Q: What are the two sequences?

A: The target is a CatB-related O-acetyltransferase from Bacteroides salyersiae: MRFEFLFRNRFCRGIIAIYHTYFSFKRSSLAYCHESVRIGTPFIVGNPKNVFLYENVSIGGGEISATNAKFIMKKNSVCSSGLMVRTGNHYQEVGKLFRLIDDAYKLEHGLVEKFDKDVVVEEDVWLGVNVTLLSGVTVGRGAIVAAGSVVTKDVPPYSVVGGVPARFIKFKWPLEDILKHERIIYTVDERISENKLVEIVGQYCK

The starting binder is a nanobody: QVQLVETGGGLVQPGGSLRLSCTASGFTFSKDFNTWYRQAPGKQRELVAVIAPEDGGTNYTDSVRGRFTISRDNTKNMVYLQMNSLKPEDTAVYYCNVVTKDSWGQGTQVTVSS

Predicted starting complex, target first:
């Protein structure tokens, strides 16, 4: 009787621990999570008060580590499963072992802002399954990041990128259609300037 | 160029109230997330409250939930933090911030002491 009670109590604790591991994520723990945001499981967030999820964002699951910097995912952006985000980066120093250069070392030596940088996903971005976003990258409005990519540098607006490390493949549309899309979808205050878009597309189409 | 100015700080007894204000030049608050952060001496800057663009949805860090209220007046282009039931641990410099612009004001000191 006591043995069966103790066994059932340990079994119940095991089930509770499994439940909390996979289902304990709370949206209110984020800095902001709009009520329209959809999040798949499992979803693990380190430093959740550095994470901002705008309206109509969808994340099919993954892991976000927002160390000393923010993760911001803007309106209507969608990620498939397996999203990996790291705002933190490691400083390396000649003559010092890696494990001796931690966040405390970076803070004491004024290195936090240099190595821990925001990750921003702009509006209307599509991130494929198992995409990794590294410290300091911005994924430009309307971009597509191919499945399995590791993004180490900024992604131009309206571009398709992919690979490890991710590289430019093409723009989604000809410049004229990008400009038309901007005029239809965004107000004058919200638009990327046409001169800036001309410049960006010109850099990649030669 | 975005400039943010915080006002309304001061010395207050525990249990008291203060209302902080944030004004901006060169920016419209309703278009982006607006946040309040605070930094106590020797500590990292921490999030206090968030208000969303458009619909004005809010969130708070657990230590202030139910005591602090963030709000925005779109006609005056101002963001507020109403702080009630103040505790000594609320003592800090308070900063308003616009998340998408990474813009910070100079801050306003709040001191809660008997």
């Amino acid at each position: 009787m006591r043995f069966e009670f103790l066994f059932r109590n340990r079994f119940c604790r095991g089930i509770i621990a499994i439940y909390h591991t996979y289902f304990s994520f709370k949206r209110s723990s984020l800095a902001y999570c709009h009520e329209s945001v959809r999040i798949g499981t499992p979803f693990i967030v380190g430093n959740p008060k550095n994470v901002f999820l705008y309206e109509n964002v969808s994340i099919g699951g993954g892991e976000i580590s927002a160390t000393n910097a923010k993760f911001i995912m803007k309106k209507n952006s969608v990620c498939s499963s397996g999203l990996m985000v790291r705002t933190g980066n490691h400083y390396q120093e000649v003559g010092k072992l890696f494990r001796l250069i931690d966040d405390a070392y970076k803070l004491e030596h004024g290195l936090v802002e240099k190595f821990d940088k925001d990750v921003v996903v702009e509006e209307d971005v599509w991130l494929g399954v198992n995409v990794t976003l590294l410290s300091g990258v911005t994924v430009g409005r309307g971009a597509i990041v191919a499945a399995g990519s590791v993004v180490t540098k900024d992604v131009p607006p309206y571009s398709v990128v992919g690979g490890v490390p991710a590289r430019f493949i093409k723009f989604k549309w000809p410049l004229e259609d990008i400009l038309k899309h901007e005029r239809i979808i965004y107000t004058v205050d919200e638009r990327i300037s046409e001169n800036k878009l001309v410049e960006i597309v010109g850099q990649y189409c030669k | 160029q975005v400039q943010l100015v915080e006002t309304g700080g001061g010395l207050v007894q525990p249990g008291g109230s203060l209302r902080l204000s944030c004004t901006a030049s060169g920016f419209t608050f309703s278009k982006d997330f607006n946040t309040w952060y605070r930094q106590a001496p020797g500590k990292q800057r921490e999030l206090v409250a968030v208000i969303a663009p458009e619909d004005g949805g809010t969130n708070y860090t657990d230590s202030v939930r139910g005591r602090f209220t963030i709000s925005r007046d779109n006609t005056k282009n101002m963001v507020y933090l109403q702080m009630n039931s103040l505790k000594p641990e609320d003592t800090a410099v308070y900063y308003c911030n616009v998340v998408t612009k990474d813009s910070w004001g100079q801050g306003t000191q709040v001191t809660v002491s008997s």

Numbering runs sequentially along each chain, without an antibody scheme. All structures and outcomes here are computed predictions, with no binding measurements behind them.

Q: Where does the nanobody sit?

A: Its CDR1 and CDR2 cover the target's A31, Y32, F52 and Y54, while CDR3 lies against the target's F52, K70, I72 and K74. Each mutant is built on the running best, initially this design, and compared with it.

Q: What does V99->E in CDR3 do?

A: It is expected to reduce affinity greatly. The binder's valine packs against the target's F52, K70 and I72, and with glutamate the model cannot place the nanobody reliably. Burying a charge against this mostly nonpolar patch is probably too costly, even with a lysine nearby.

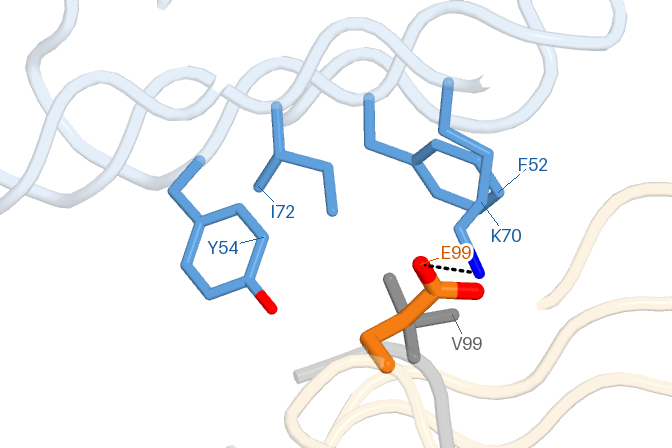
V99->E is shown with the old side chain in gray, the new one in orange and the target's F52, Y54, K70 and I72 in blue. In every panel, a dashed line is a polar contact in that particular model; some don't hold up in repeat predictions, and the text doesn't count them.

Q: And G57->I + T100->W?

A: The predicted effect is negative. In CDR2, isoleucine only grazes the target's Y32, as glycine does. In CDR3, threonine rests on the target's K74, whereas tryptophan finds no stable partner. The binder's Q44 gains a hydrogen bond to the target's N68, but the added bulk seems to bring no useful packing.

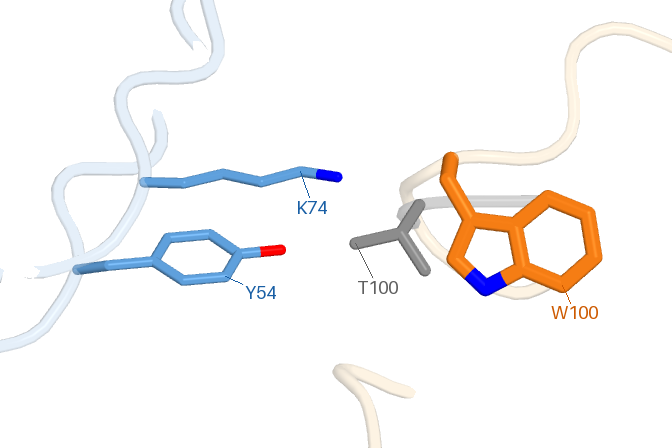
T100->W is shown with the target's Y54 and K74.

Q: What about E54->R in CDR2?

A: It is expected to enhance affinity, and becomes the running best. The binder's glutamate forms a salt bridge with the target's K75 but sits near the target's E55. Arginine reverses this, pairing with E55 while lying near K75. Each has an attraction and a repulsion, so arginine's reach may simply allow the better compromise.

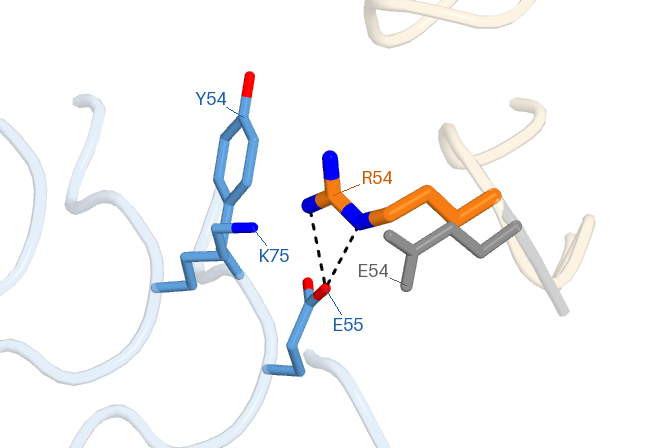
E54->R is shown with the target's Y54, E55 and K75.

Q: How does R54->K + T58->F fare?

A: This CDR2 pair is predicted to be very harmful. Lysine keeps the charge but loses the salt bridge to the target's E55, and phenylalanine gives up threonine's faint contact with the target's Y32. The binder's G56 gains a backbone hydrogen bond to Y32, but its D32, F33 and D55 lose contacts with the target's Y54, F52 and H34, respectively. Either edit could be unsettling the loops.

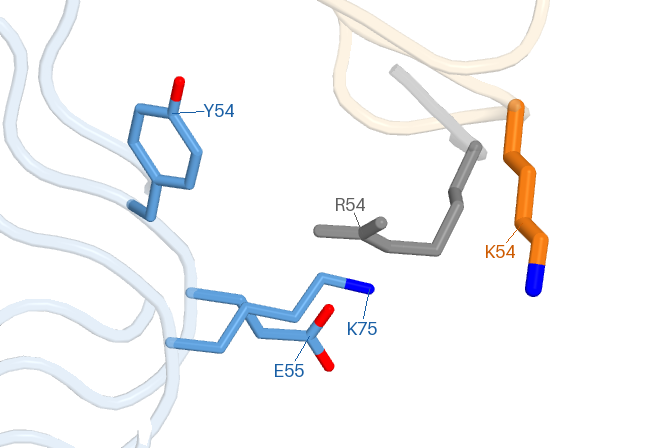
R54->K is shown with the target's Y54, E55 and K75.

Q: What comes of V98->I + K101->P in CDR3?

A: The predicted effect is positive, and both edits join the running best. Neither position holds a steady contact before or after. Elsewhere, the binder's N97 gains a hydrogen bond to the target's K70, and the binder's T100 and D32 gain packing on the target's I72 and Y54, although V99 slips off K70. Proline restricts the backbone and may help shape the loop, but the two edits cannot be separated.

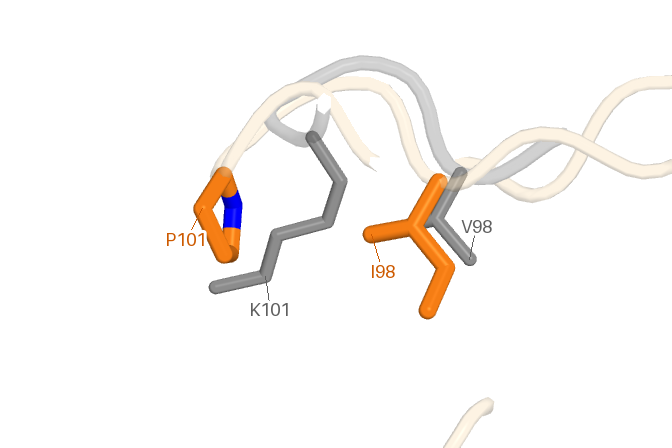
V98->I + K101->P is shown, with no target residue near enough to draw.

Q: And F33->H in CDR1?

A: A large reduction in affinity is expected. Histidine keeps phenylalanine's packing on the target's Y32, F52 and Y54 and adds a hydrogen bond to Y54. However, the binder's D32 stops packing on that tyrosine, and its N59 loses a hydrogen bond to the backbone of the target's S28. The binder's K31 newly touches the target's D189. The ring's own contacts do not explain the drop, which may reflect a poorer fit of its neighbors in this setting.

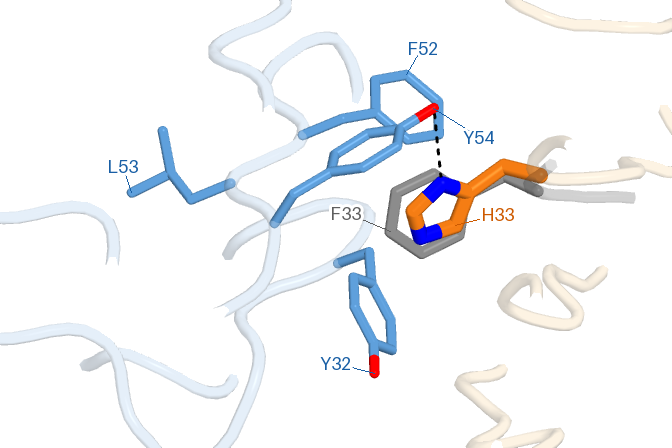
F33->H is shown with the target's Y32, F52, L53 and Y54.

Q: What happens with R54->E + D102->Y?

A: The predicted effect is strongly negative. The binder's R54 pairs with the target's E55, and D102 in CDR3 with the target's K70; with both replaced, no dependable binding arrangement emerges. Glutamate at 54 is compatible with the starting complex, which casts suspicion on the bulky tyrosine without isolating it.

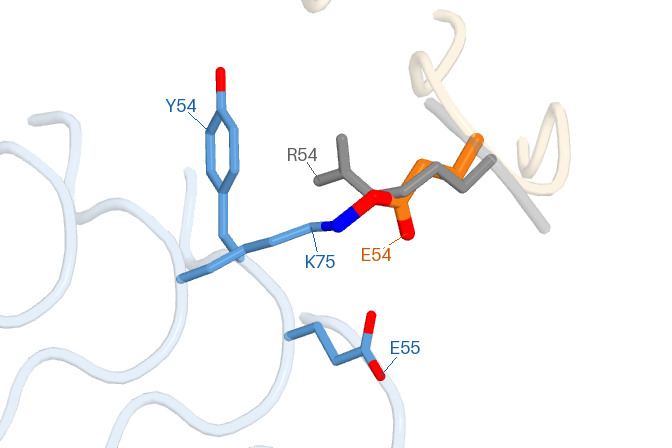
R54->E is shown with the target's Y54, E55 and K75.

Q: How about D32->F + V50->T + T58->Y + T100->E?

A: Together they are predicted to be very harmful. Phenylalanine loses aspartate's hydrogen bond and packing with the target's Y54. Threonine at 50 trades valine's packing on the target's A31, Y32 and F52 for a hydrogen bond to the A31 backbone, and tyrosine at 58 finds no partner. Glutamate at 100 gains a salt bridge with the target's K74 but also approaches the target's E122. With other CDR1 and CDR2 contacts disappearing too, the new bridge apparently cannot compensate.

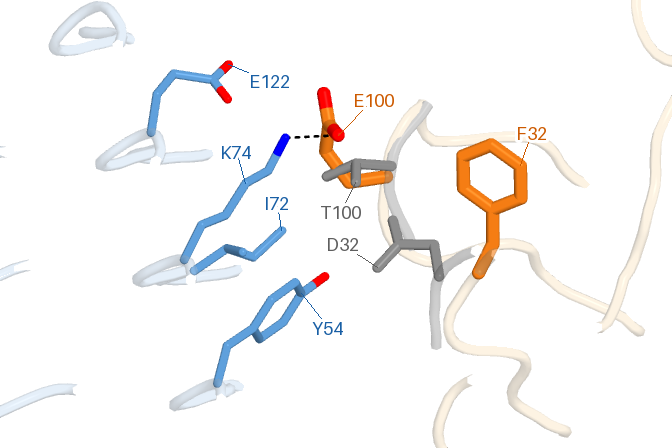
T100->E and D32->F are shown with the target's Y54, I72, K74 and E122.

Q: What does F29->L + D32->E + F33->H + D102->S do?

A: The combination is expected to enhance affinity, and all four edits enter the running best. Position 29 in CDR1 stays out of steady contact. Glutamate at 32 keeps the hydrogen bond and packing with the target's Y54, while histidine bonds to that same tyrosine and gives up the target's F52. Serine replaces the salt bridge to the target's K70 with a hydrogen bond, removing a negative charge near the target's D118.

The binder's Q44 and R45 gain contacts with the target's N68 and E113, and the V99 backbone bonds to K70, while the binder's R54, D55 and T100 lose polar contacts. Since F33->H alone is predicted to be harmful, context evidently matters. Perhaps the longer glutamate accommodates histidine better, but no single edit can take the credit.

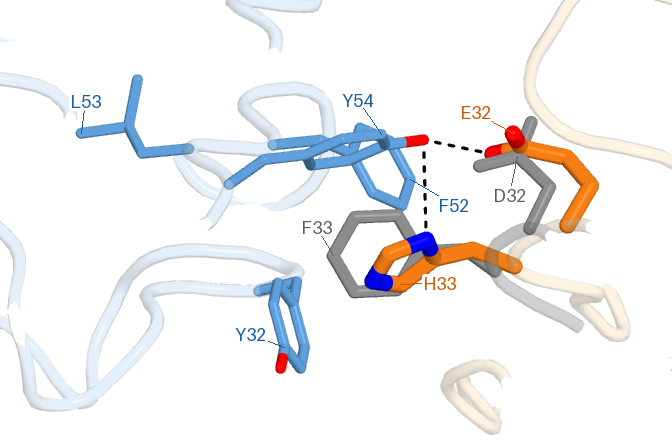
F33->H and D32->E are shown with the target's Y32, F52, L53 and Y54.

Q: And I98->L + S102->G?

A: This pair is predicted to be harmful. Leucine loses isoleucine's marginal contact with the target's K70, and glycine lacks the hydroxyl that bonds to it. The binder's V99 also loses its backbone bond to K70, though T100 regains a bond to the target's K74. A looser hold on K70 is a plausible cause.

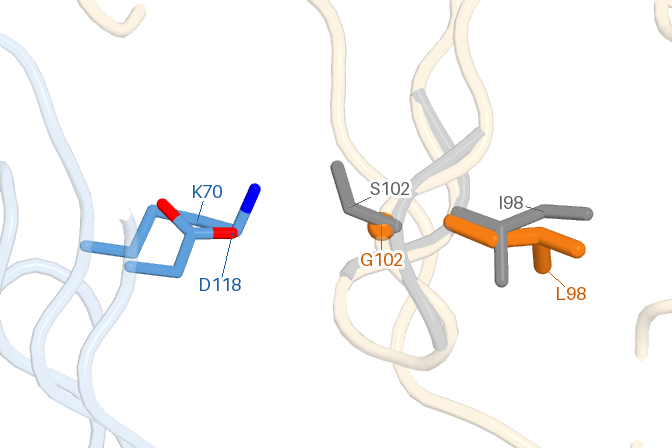
S102->G and I98->L are shown with the target's K70 and D118.

Q: What about G56->D in CDR2?

A: It is predicted to be harmless, with no clear gain, so the running best keeps glycine. The backbone hydrogen bond to the target's Y32 disappears, while the binder's R54 recovers its salt bridge with the target's E55. These changes may roughly cancel.

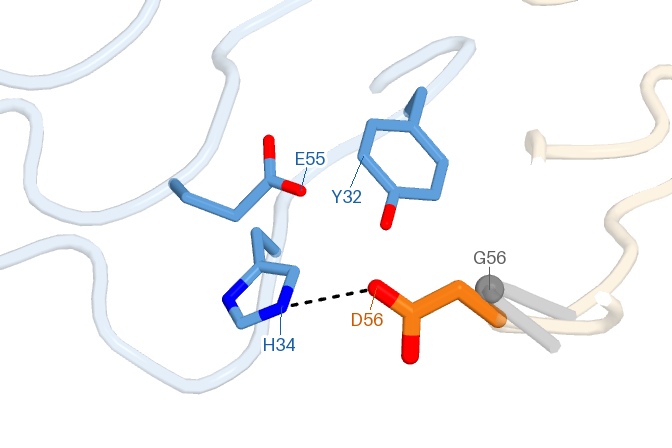
G56->D is shown with the target's Y32, H34 and E55.

Q: How does R54->D + N59->V fare?

A: It is expected to reduce affinity. Aspartate removes the binder's positive charge near the target's K75 but makes no lasting contact. Asparagine at 59 in CDR2 hydrogen-bonds to the backbone of the target's L30 and A31, which valine's nonpolar side chain cannot do. That loss probably matters, though the charge reversal may contribute.

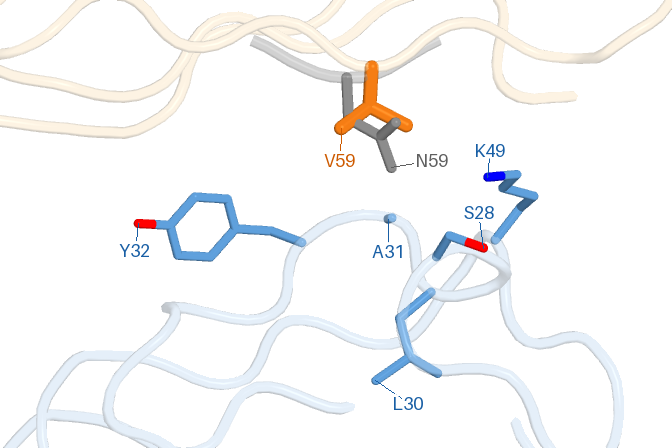
N59->V is shown with the target's S28, L30, A31, Y32 and K49.

Q: And G56->R + S102->P?

A: The predicted effect is strongly negative. Arginine retains the backbone bond to the target's Y32 and adds a salt bridge to the target's E55. Proline loses serine's bond to the target's K70, and the binder's Q44 and R45 lose their packing on the target's N68 and salt bridge to E113. Proline may distort the end of CDR3, but arginine cannot be cleared.

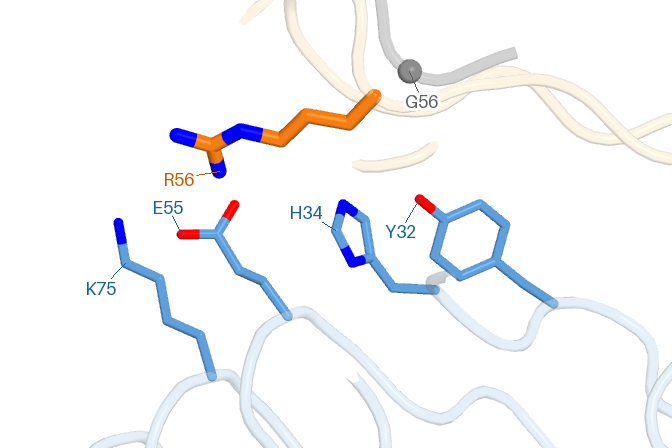
G56->R is shown with the target's Y32, H34, E55 and K75.

Q: What comes of E32->S + V50->I + G56->Y + T100->S?

A: Affinity is expected to fall sharply. Serine at 32 no longer reaches the target's Y54. Isoleucine keeps the target's F52 but loses A31 and Y32, and tyrosine at 56 loses the backbone bond to Y32. Serine at 100 still packs on the target's I72, swapping packing on K74 for a hydrogen bond. The binder's A52 and N59 also lose their contacts, suggesting that the larger residues push CDR2 away.

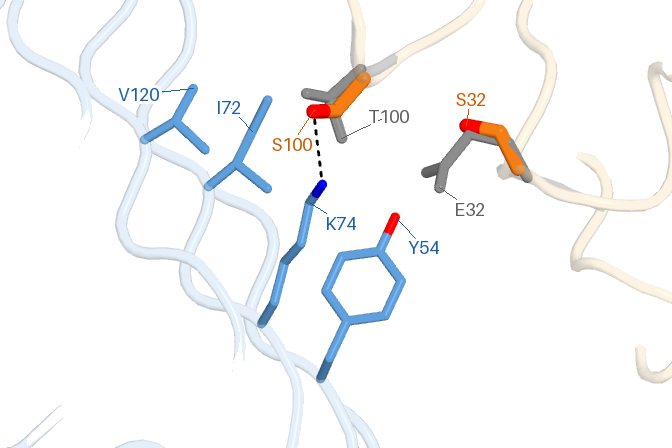
T100->S and E32->S are shown with the target's Y54, I72, K74 and V120.

Q: What does G56->R + N97->Q do?

A: It is predicted to be very harmful. Here arginine only brushes the target's Y32, losing glycine's backbone bond. Glutamine, a methylene longer than asparagine, misses the hydrogen bond to the target's K70. The binder's V99 loses its own bond to K70, and Q44 stops packing on the target's N68. The geometry around that lysine may be exacting, although both G56->R mutants do badly, so arginine could share the blame.

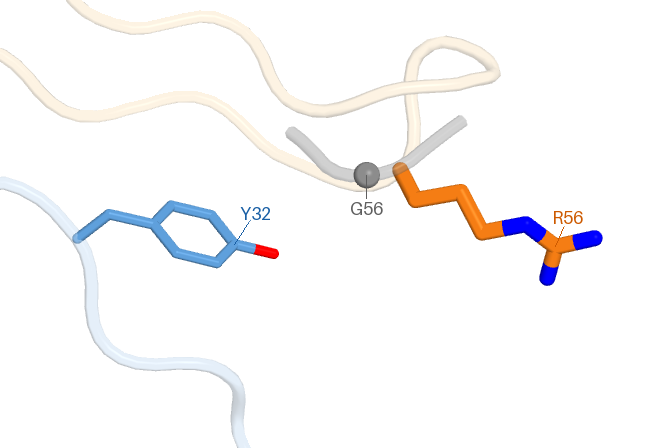
G56->R is shown with the target's Y32.

Q: How about A52->K + N97->Y + T100->N + S102->A?

A: The predicted effect is strongly negative. In the running best, the binder's A52 packs on the target's Y32, its N97 and S102 bond to the target's K70, and its T100 rests on the target's I72 and K74. The mutant has no reliably modelled complex, so its contacts cannot be read. Crowding at 52 and 97 and lost bonds to K70 are all possible causes.

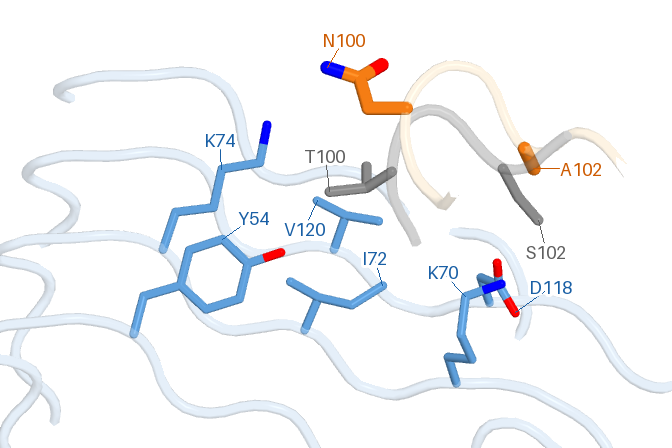
T100->N and S102->A are overlaid on the running best's pose, with the target's Y54, K70, I72, K74, D118 and V120.

Q: And E32->F?

A: This edit is expected to reduce affinity. Glutamate both packs against and hydrogen-bonds to the target's Y54, while phenylalanine holds no contact. The binder's V50 also comes off the target's F52. This position seems to need a hydrogen-bond acceptor of suitable reach more than an aromatic ring.

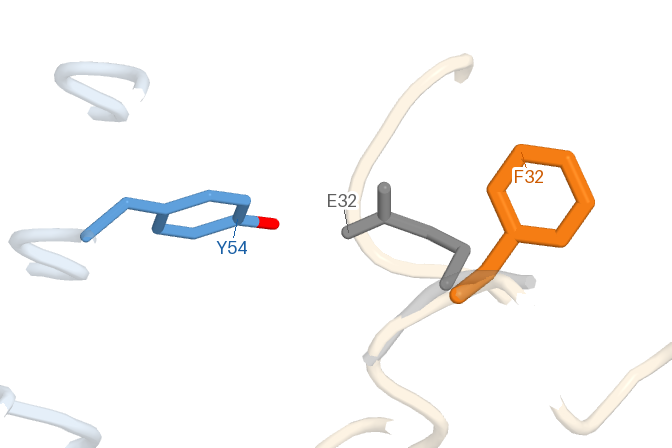
E32->F is shown with the target's Y54.

Q: What happens with T35->D in CDR1?

A: It is predicted to be harmful. Threonine packs on the target's F52, whereas aspartate only skims F52 and K70. The binder's N97 loses its bond to K70, and its Q44 and R45 lose contacts with the target's N68 and E113. A carboxylate probably suits the aromatic surface less well than threonine's methyl group does.

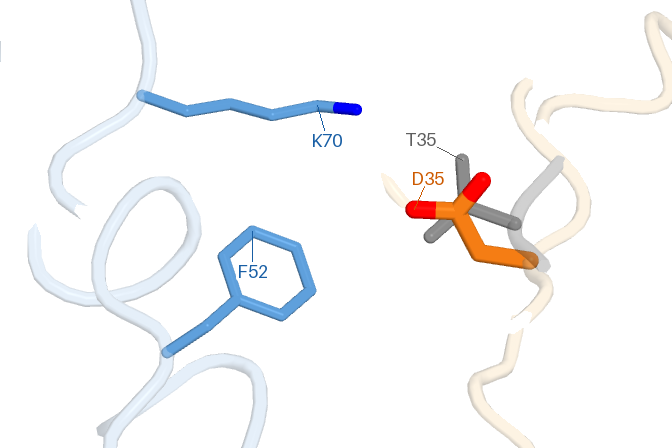
T35->D is shown with the target's F52 and K70.

Q: Which design is best overall?

A: The one carrying F29->L + D32->E + F33->H + E54->R + V98->I + K101->P + D102->S. It has a confidently modelled interface and is expected to bind far better than the start.

Its sequence is: QVQLVETGGGLVQPGGSLRLSCTASGFTLSKEHNTWYRQAPGKQRELVAVIAPRDGGTNYTDSVRGRFTISRDNTKNMVYLQMNSLKPEDTAVYYCNIVTPSSWGQGTQVTVSS

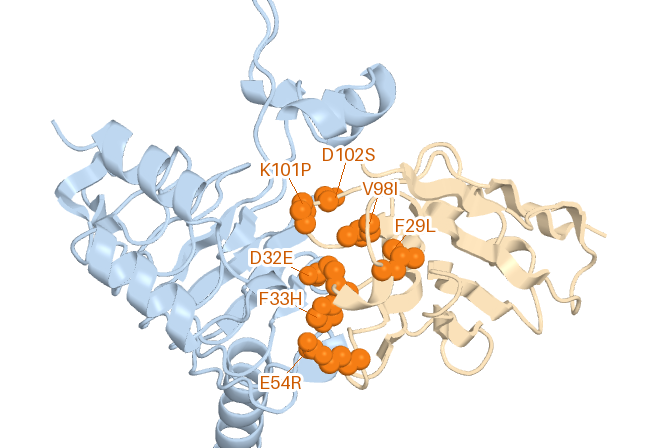
The final complex is shown with the target in pale blue, the binder in pale orange and the side chains that differ from the start as orange spheres.

Q: What does this target want from a binder?

A: The predictions favor compact, uncharged side chains around the target's F52, supplied by the binder's T35, V50 and V99, with A52 against the target's Y32 and T100 against I72 and K74. Around this core they favor well-placed hydrogen bonds: the binder's E32 and H33 to the target's Y54, N59 to the backbone of the target's L30 and A31, and N97, S102 and the V99 backbone to the target's K70. The framework's Q44 and R45 add contacts with the target's N68 and E113.

Histidine at binder position 33 is favored only with its accompanying edits. Arginine beats glutamate at 54, though its salt bridge is absent from the final model. The predictions argue against acids at 35 or 99, phenylalanine at 32, and combinations that add bulk to CDR2 or loosen the hold on the target's K70, even when they create a new salt bridge.